# Designing a minibinder against VP5

The target is VP5, or possibly one domain of it: MKIYTIYDRKGEIMAPPFPAVNNALAIRQFQFLCTRPGSVEQPNTLHDCPEDFALYYIGEFDDKTMKYTENYPATLLSSALDYVSVKE

The starting binder is: NSSFNASLSDDVMRRLFDIVENYAAKGDMEGVRRETARVLAELSADEAVLAYHFMATAAYILGLSPRKFRELRDVVAELVEEKREAARQ

Here is the predicted structure of the unmutated complex.
């Protein structure tokens, strides 16, 4: 299965890796997360600070053999700015 | 030849995100267990694995404390494992 992450360049850390069948489905999930507003009590920083986040393809994991094949350097798929309208 | 063939609908993603925001973020892990089990009942085992990872990602971006994040992952992982075991029948 293909493995992806959301990278926070300001914090220089990545979100927990997640699987998807292909890039298009990973992007669809990322777009949903980018466009979902949070609440006052639980802000969604991906939506509120889209300039800080991007989706990357980082490798493939075969959970039957436990073999991980790294994709290095990680492939940038999209920025959160691709989906979040900046209020101008 | 990947056996992993699943995706989450927009409705499922919304419901899972709402569980994290409204229950996990408030520390209500019994609510997480209850509401997540209802969603997973509609999903395949592969979709349930996606749901687990989606909720972990949502918890990260919503800024849950490390304790709440770990508790959420533990509850949801247990539910997903039960569903995967049932699917091996």
């Amino acid at each position: 299965m293909k493995i992806y992450t959301i990278y926070d360049r300001k914090g220089e850390i990545m979100a927990p890796p997640f699987p998807a069948v292909n890039n298009a489905l990973a992007i669809r999930q990322f777009q949903f997360l980018c466009t979902r507003p949070g609440s006052v009590e639980q802000p969604n920083t991906l939506h509120d600070c889209p300039e800080d986040f991007a989706l990357y393809y980082i490798g493939e994991f075969d959970d039957k053999t436990m073999k991980y094949t790294e994709n290095y350097p990680a492939t940038l798929l999209s920025s959160a700015l691709d989906y979040v309208s900046v209020k101008e | 030849n990947s056996s992993f063939n699943a995706s989450l609908s927009d409705d499922v993603m919304r419901r899972l995100f709402d569980i994290v925001e409204n229950y996990a973020a408030k520390g209500d892990m019994e609510g997480v267990r209850r509401e997540t089990a209802r969603v997973l009942a509609e999903l395949s085992a592969d979709e349930a694995v996606l749901a687990y990872h989606f909720m972990a990602t949502a918890a990260y971006i919503l800024g849950l404390s490390p304790r709440k994040f770990r508790e959420l992952r533990d509850v949801v992982a247990e539910l997903v494992e039960e569903k995967r075991e049932a699917a091996r029948q």

Every structure and outcome here is a model's prediction, and none comes from an experiment.

## Step 1: M to Q at position 13

Suppose someone swaps M to Q at position 13. Would that be an upgrade for predicted binding? No, a large downgrade.

M13, in the binder's first helix, rests against the target's Q29 and F32. Glutamine reaches the same residues, but it brings a polar amide where there was a greasy thioether. An amide gives up water to be buried, and an aromatic ring offers little in return, which probably explains the loss. The binder's L62 also loses its backbone hydrogen bond to the target's Q42. The starting design remains the parent, the one on which the next mutation is made.

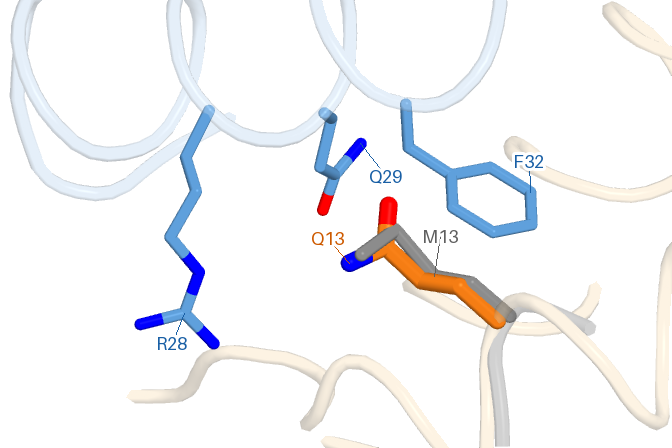
M to Q at position 13, with the old side chain in gray, the new one in orange and the target's R28, Q29 and F32 in blue. Throughout, dashed lines are the polar contacts of just the one model drawn; the text counts only contacts that most of the models share.

## Step 2: H to L at position 53

If the binder carries H to L at position 53, is its binding expected to get stronger? No, it is expected to weaken sharply.

H53, in the binder's third helix, lies against the target's F18 and P19. With leucine there, the model cannot settle on a reliable pose, so there are no new contacts to interpret. The old ones suggest that a flat ring suits this aromatic and proline surface better than a branched side chain does. The parent keeps H53.

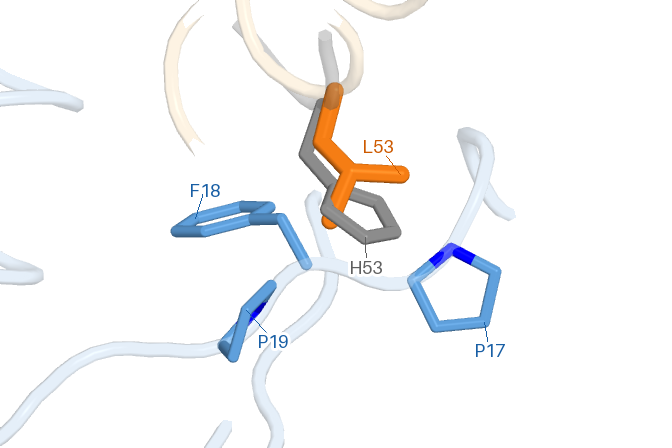
H to L at position 53, beside the target's P17, F18 and P19.

## Step 3: F to M at position 69

True or false: with F to M at position 69, the binder is predicted to hold the target less tightly than the parent does. False; binding is roughly equal.

F69, in the binder's fourth helix, touches the target's P16, while methionine finds no lasting partner. Elsewhere, the binder's N1 gains a backbone hydrogen bond to the target's K64. Either the contact with P16 is worth little or the new bond offsets it. A tie does not replace the parent, so F69 stays.

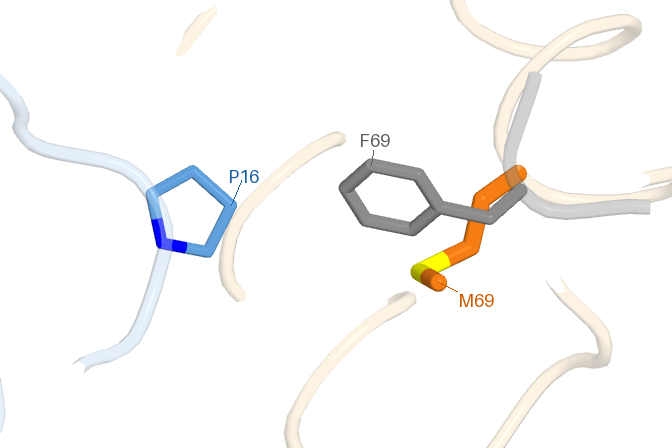
F to M at position 69, near the target's P16.

## Step 4: F to L at position 54

Does F to L at position 54 strengthen the binder's modelled hold on the target? No, it gets much weaker.

From the third helix, the binder's F54 presses on F32 and L33 of a target helix. Leucine keeps L33 and picks up Q29, but loses F32. Both side chains are hydrophobic, so the likely difference is the ring, whose reach and broad face let it meet another aromatic. The mutation is dropped.

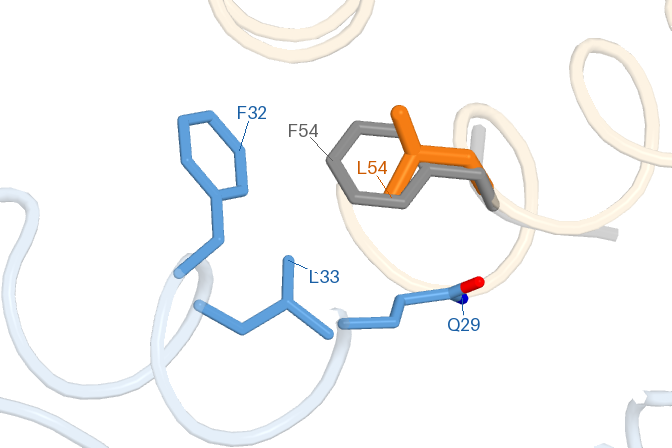
F to L at position 54, with the target's Q29, F32 and L33.

## Step 5: R to E at position 14

Does R to E at position 14 bring about stronger predicted binding than the parent's? No; it about matches the parent.

The binder's R14, in the first helix, leans on the target's F32, and glutamate does the same. Since reversing the charge matters so little, the contact probably depends on the carbon stretch that both side chains share. R14 stays.

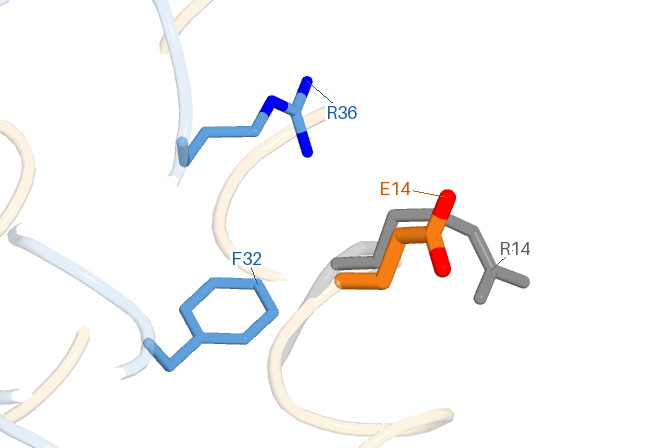
R to E at position 14, with the target's F32 and R36.

## Step 6: F to W at position 4

Suppose we swap F to W at position 4. Would computed binding improve? No, it is more of a wash.

F4 sits in the binder's opening loop, against the target's M1. The larger tryptophan keeps M1 and spreads over P19, A20 and V21. Meanwhile, the binder's Y60 loses touch with the target's I13, and the binder's I61 loses a backbone hydrogen bond to the target's T45. Gains in one place may be cancelling losses in another. The parent is unchanged.

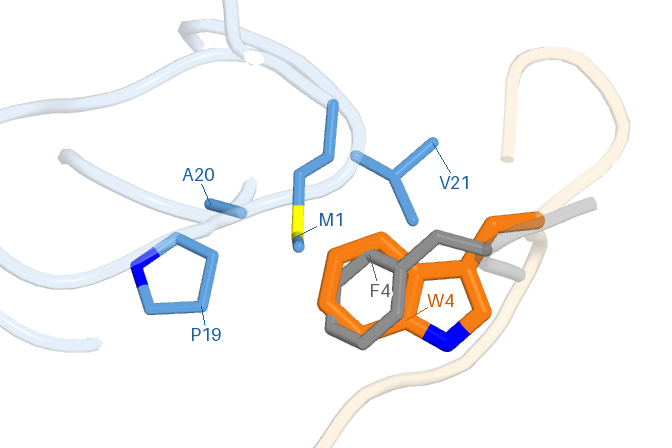
F to W at position 4, with the target's M1, P19, A20 and V21.

## Step 7: A to L at position 25

If the binder carries A to L at position 25, does its predicted binding get stronger? No, it weakens greatly.

The binder's A25, in the first helix, already touches the target's Q42, and leucine finds no further partner. The binder's Y60 gains contact with the target's M14, but its E21 loses the hydrogen bonds to the target's S39, and its I61 loses a backbone hydrogen bond to the target's T45. The extra bulk plausibly pushes this target loop and the binder out of alignment. Alanine stays.

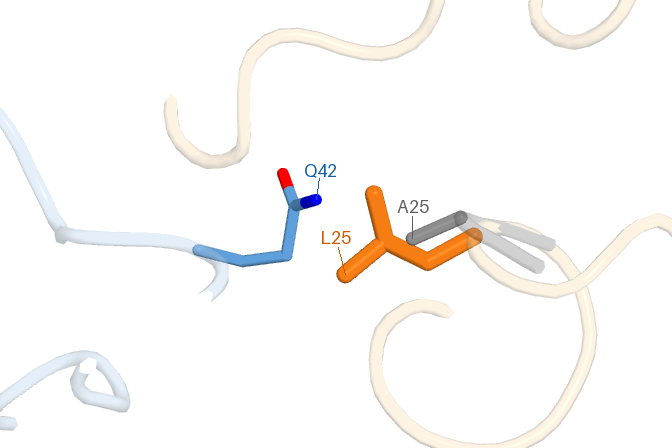
A to L at position 25, next to the target's Q42.

## Step 8: E to L at position 21

True or false: the variant with E to L at position 21 is predicted to bind less tightly than the parent. False; it is predicted to bind more tightly.

E21, in the binder's first helix, hydrogen bonds to the target's S39, including its backbone. Leucine gives that up and settles against the target's Q42. Hydrogen bonds to a loop may earn little when water can supply them just as well, whereas leucine can cover surface without the cost of burying a charge. This also suggests that losing the bonds to S39 was not the main trouble in step 7. The design with L21 becomes the parent.

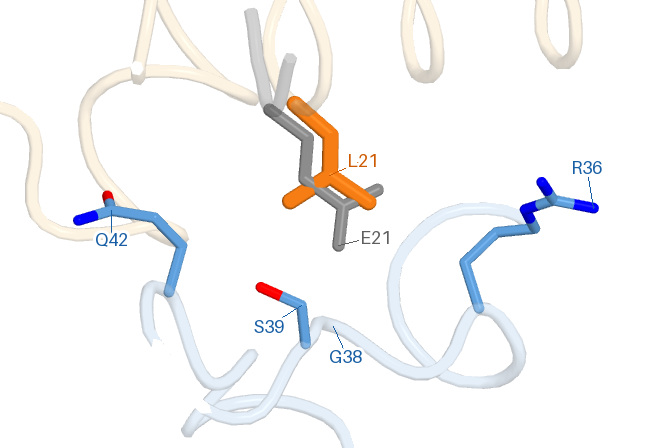
E to L at position 21, with the target's R36, G38, S39 and Q42.

## Step 9: L to W at position 62

Does L to W at position 62 strengthen the binder's predicted hold? No, the hold gets far weaker.

L62, in the binder's third helix, fits against the target's Q42 and N44. Tryptophan keeps N44, leaves Q42, reaches L33 and R36, and hydrogen bonds to the backbone of P43. Its neighbors pay for this: the binder's D18 loses its salt bridge to the target's R36, and the binder's L21 and A25 both come away from Q42. The large ring seems to act as a wedge, making its own contacts while prying the first helix away. The parent keeps L62.

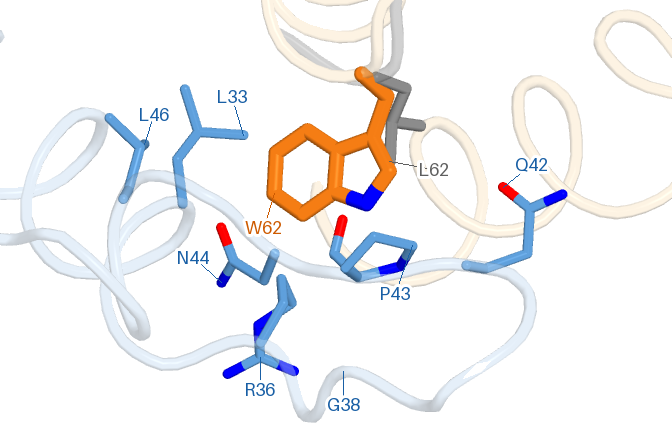
L to W at position 62, among the target's L33, R36, G38, Q42, P43, N44 and L46.

## Step 10: I to F at position 61

Does I to F at position 61 bring about stronger computed binding than the parent's? Yes, stronger binding is predicted.

The binder's I61, in the third helix, touches the target's L33, N44 and L46. Phenylalanine keeps L46 and trades the others for the target's I6, A15 and F53. Its backbone also hydrogen bonds to the target's T45, bonding that the starting design had but the parent lacks. The ring appears to fill a hydrophobic pocket deeper than isoleucine can reach. The new parent carries both L21 and F61.

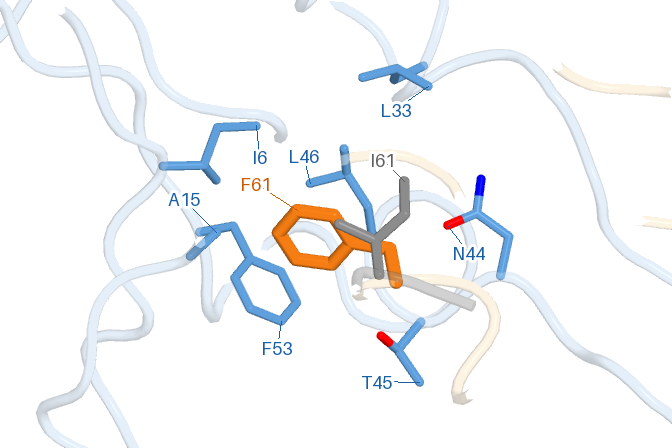
I to F at position 61, among the target's I6, A15, L33, N44, T45, L46 and F53.

## Step 11: S to D at position 9

Suppose someone puts in S to D at position 9. Would that upgrade predicted binding? No, it makes little difference.

The binder's S9, in the loop before the first helix, only grazes the target's R28, and so does aspartate. An acid near an arginine looks attractive, but no salt bridge forms, and a loose pairing in water is probably worth little. S9 stays.

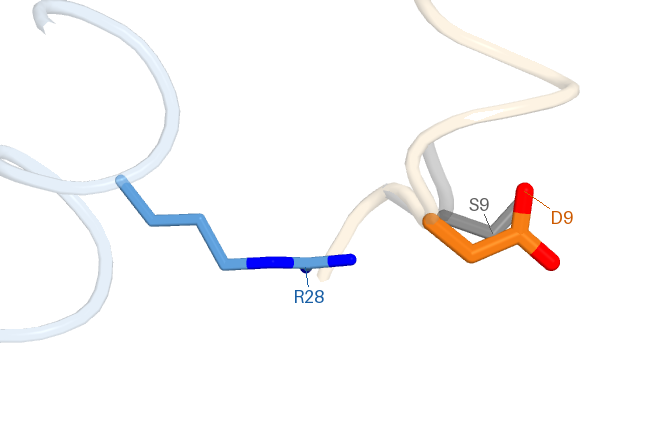
S to D at position 9, near the target's R28.

## Step 12: Y to W at position 60

If the binder carries Y to W at position 60, is binding expected to get stronger? No, it is expected to stay about the same.

Y60, in the binder's third helix, lies on the target's A15 and P16. Tryptophan keeps both and adds the target's I13, while the binder's R14 gains contact with the target's R36. Either aromatic ring seems to cover this patch adequately, with no evident reward for the extra area. The parent keeps Y60.

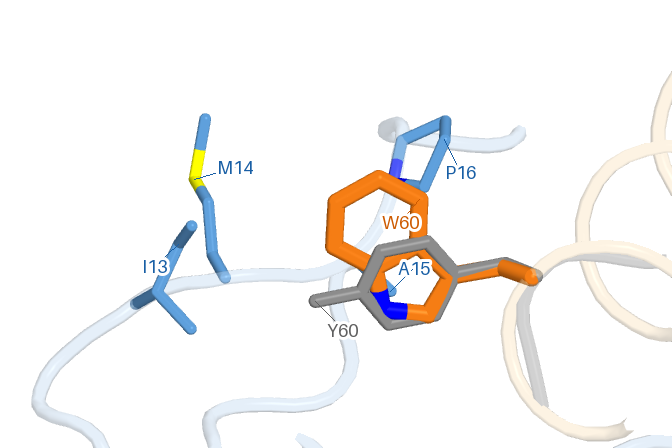
Y to W at position 60, with the target's I13, M14, A15 and P16.

## Step 13: A to F at position 6

True or false: A to F at position 6 gives weaker modelled binding than the parent has. False; the two are roughly equal.

A6, in the binder's opening loop, only brushes the target's V21 and L25. Phenylalanine makes firmer contact with V21 and reaches the target's M1. However, the binder's F4, which in this parent covers the target's M1, P19 and A20, lets go of them. The two rings apparently compete for one patch, so the new one substitutes for the old. A6 stays.

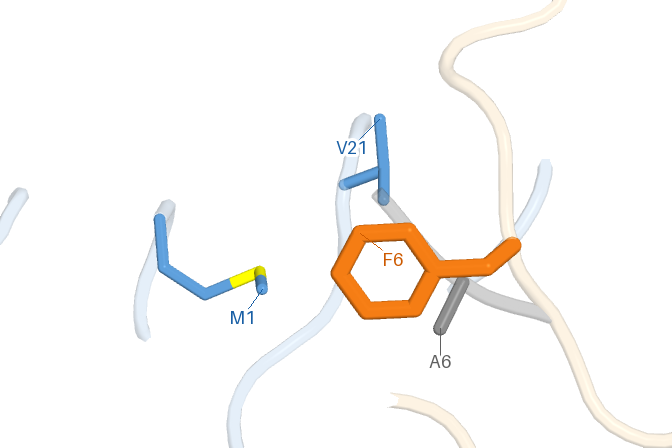
A to F at position 6, with the target's M1 and V21.

## Step 14: F to R at position 54

Does F to R at position 54 strengthen the predicted hold on the target? No, the hold gets weaker.

Arginine abandons the target's F32 and L33 and lies against its F18 and Q29. The binder's F61 picks up the target's L33, while the binder's F4 loses the target's P19. Placing a charge in greasy surroundings may cost something, but leucine also fails here without one. Both replacements lose F32, which points to the ring contact as the thing that matters. F54 stays.

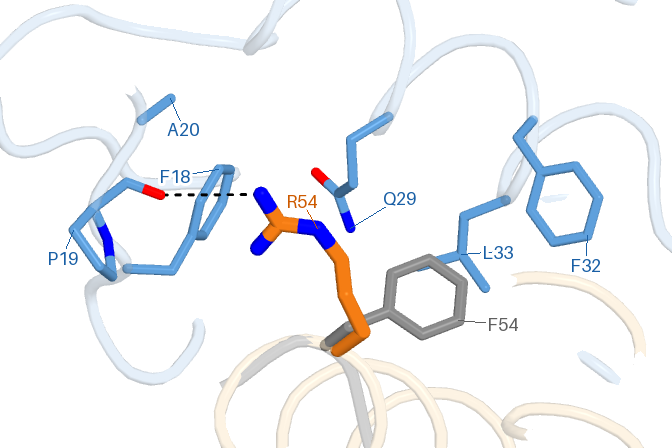
F to R at position 54, with the target's F18, P19, A20, Q29, F32 and L33.

## Step 15: D to E at position 10

Does D to E at position 10 bring about stronger predicted binding than the parent's? No; binding is about level.

D10, early in the binder's first helix, forms a salt bridge with the target's R28. The longer glutamate gives this up and rests on the target's F32, and the binder's R14 gains contact with the target's R36. The salt bridge therefore looks replaceable, perhaps because the new contacts compensate. The parent keeps D10.

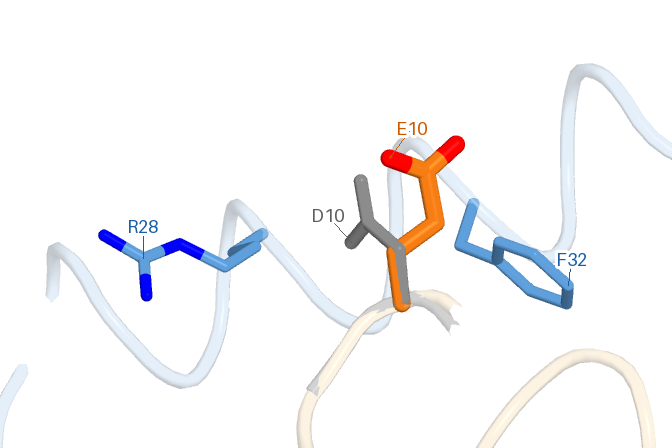
D to E at position 10, with the target's R28 and F32.

## Step 16: H to M at position 53

Suppose we swap H to M at position 53. Would that be an upgrade for computed binding? No, a downgrade.

Methionine touches the target's F18 and P19 just as histidine does, so the contacts alone do not explain the drop. Together with the leucine of step 2, it suggests that a greasy side chain is not enough, and that histidine's flat shape or its polarity matters. H53 stays.

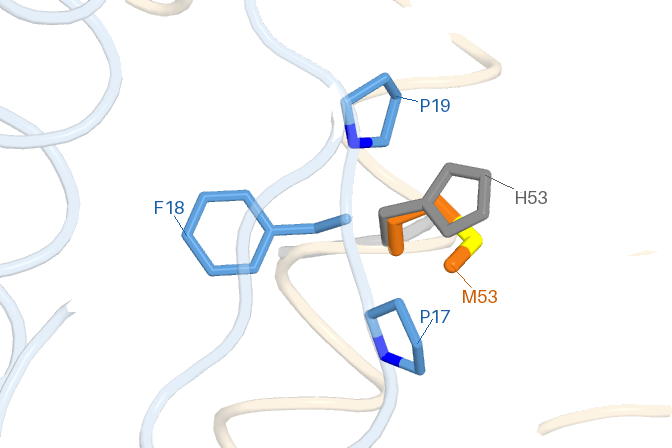
H to M at position 53, beside the target's P17, F18 and P19.

## What VP5 wants from a binder

The best design carries E to L at position 21 and I to F at position 61, and it is predicted to bind far better than the start, with a confidently modelled interface.

Its sequence is: NSSFNASLSDDVMRRLFDIVLNYAAKGDMEGVRRETARVLAELSADEAVLAYHFMATAAYFLGLSPRKFRELRDVVAELVEEKREAARQ

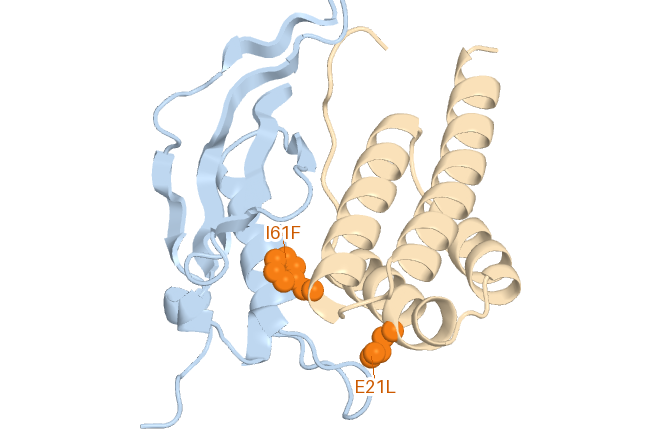
The final complex, with the target in pale blue, the binder in pale orange and the side chains changed from the start as orange spheres.

The predictions favor a mostly hydrophobic interface carried by the binder's first and third helices. Against the target helix bearing Q29, F32 and L33, they favor nonpolar methionine at position 13 and an aromatic ring at 54. The binder's F17 and T57 also touch this helix, but are untested. Histidine is preferred at 53, against the target's F18 and P19, and phenylalanine at 61, in the pocket formed by the target's I6, A15, L46 and F53. Either aromatic tried at 60 serves.

Around the target's Q42, size appears decisive: the predictions favor leucine at binder positions 21 and 62, and a small alanine at 25. Positions 4, 6, 9, 10, 14 and 69 tolerate the mutations tried, with no clear gain from adding loop aromatics or changing charges.

The predictions argue against a polar amide at 13, losing the rings at 53 and 54, and adding bulk at 25 or 62. They reward a larger side chain where the target seems to have room for it and the neighboring contacts survive.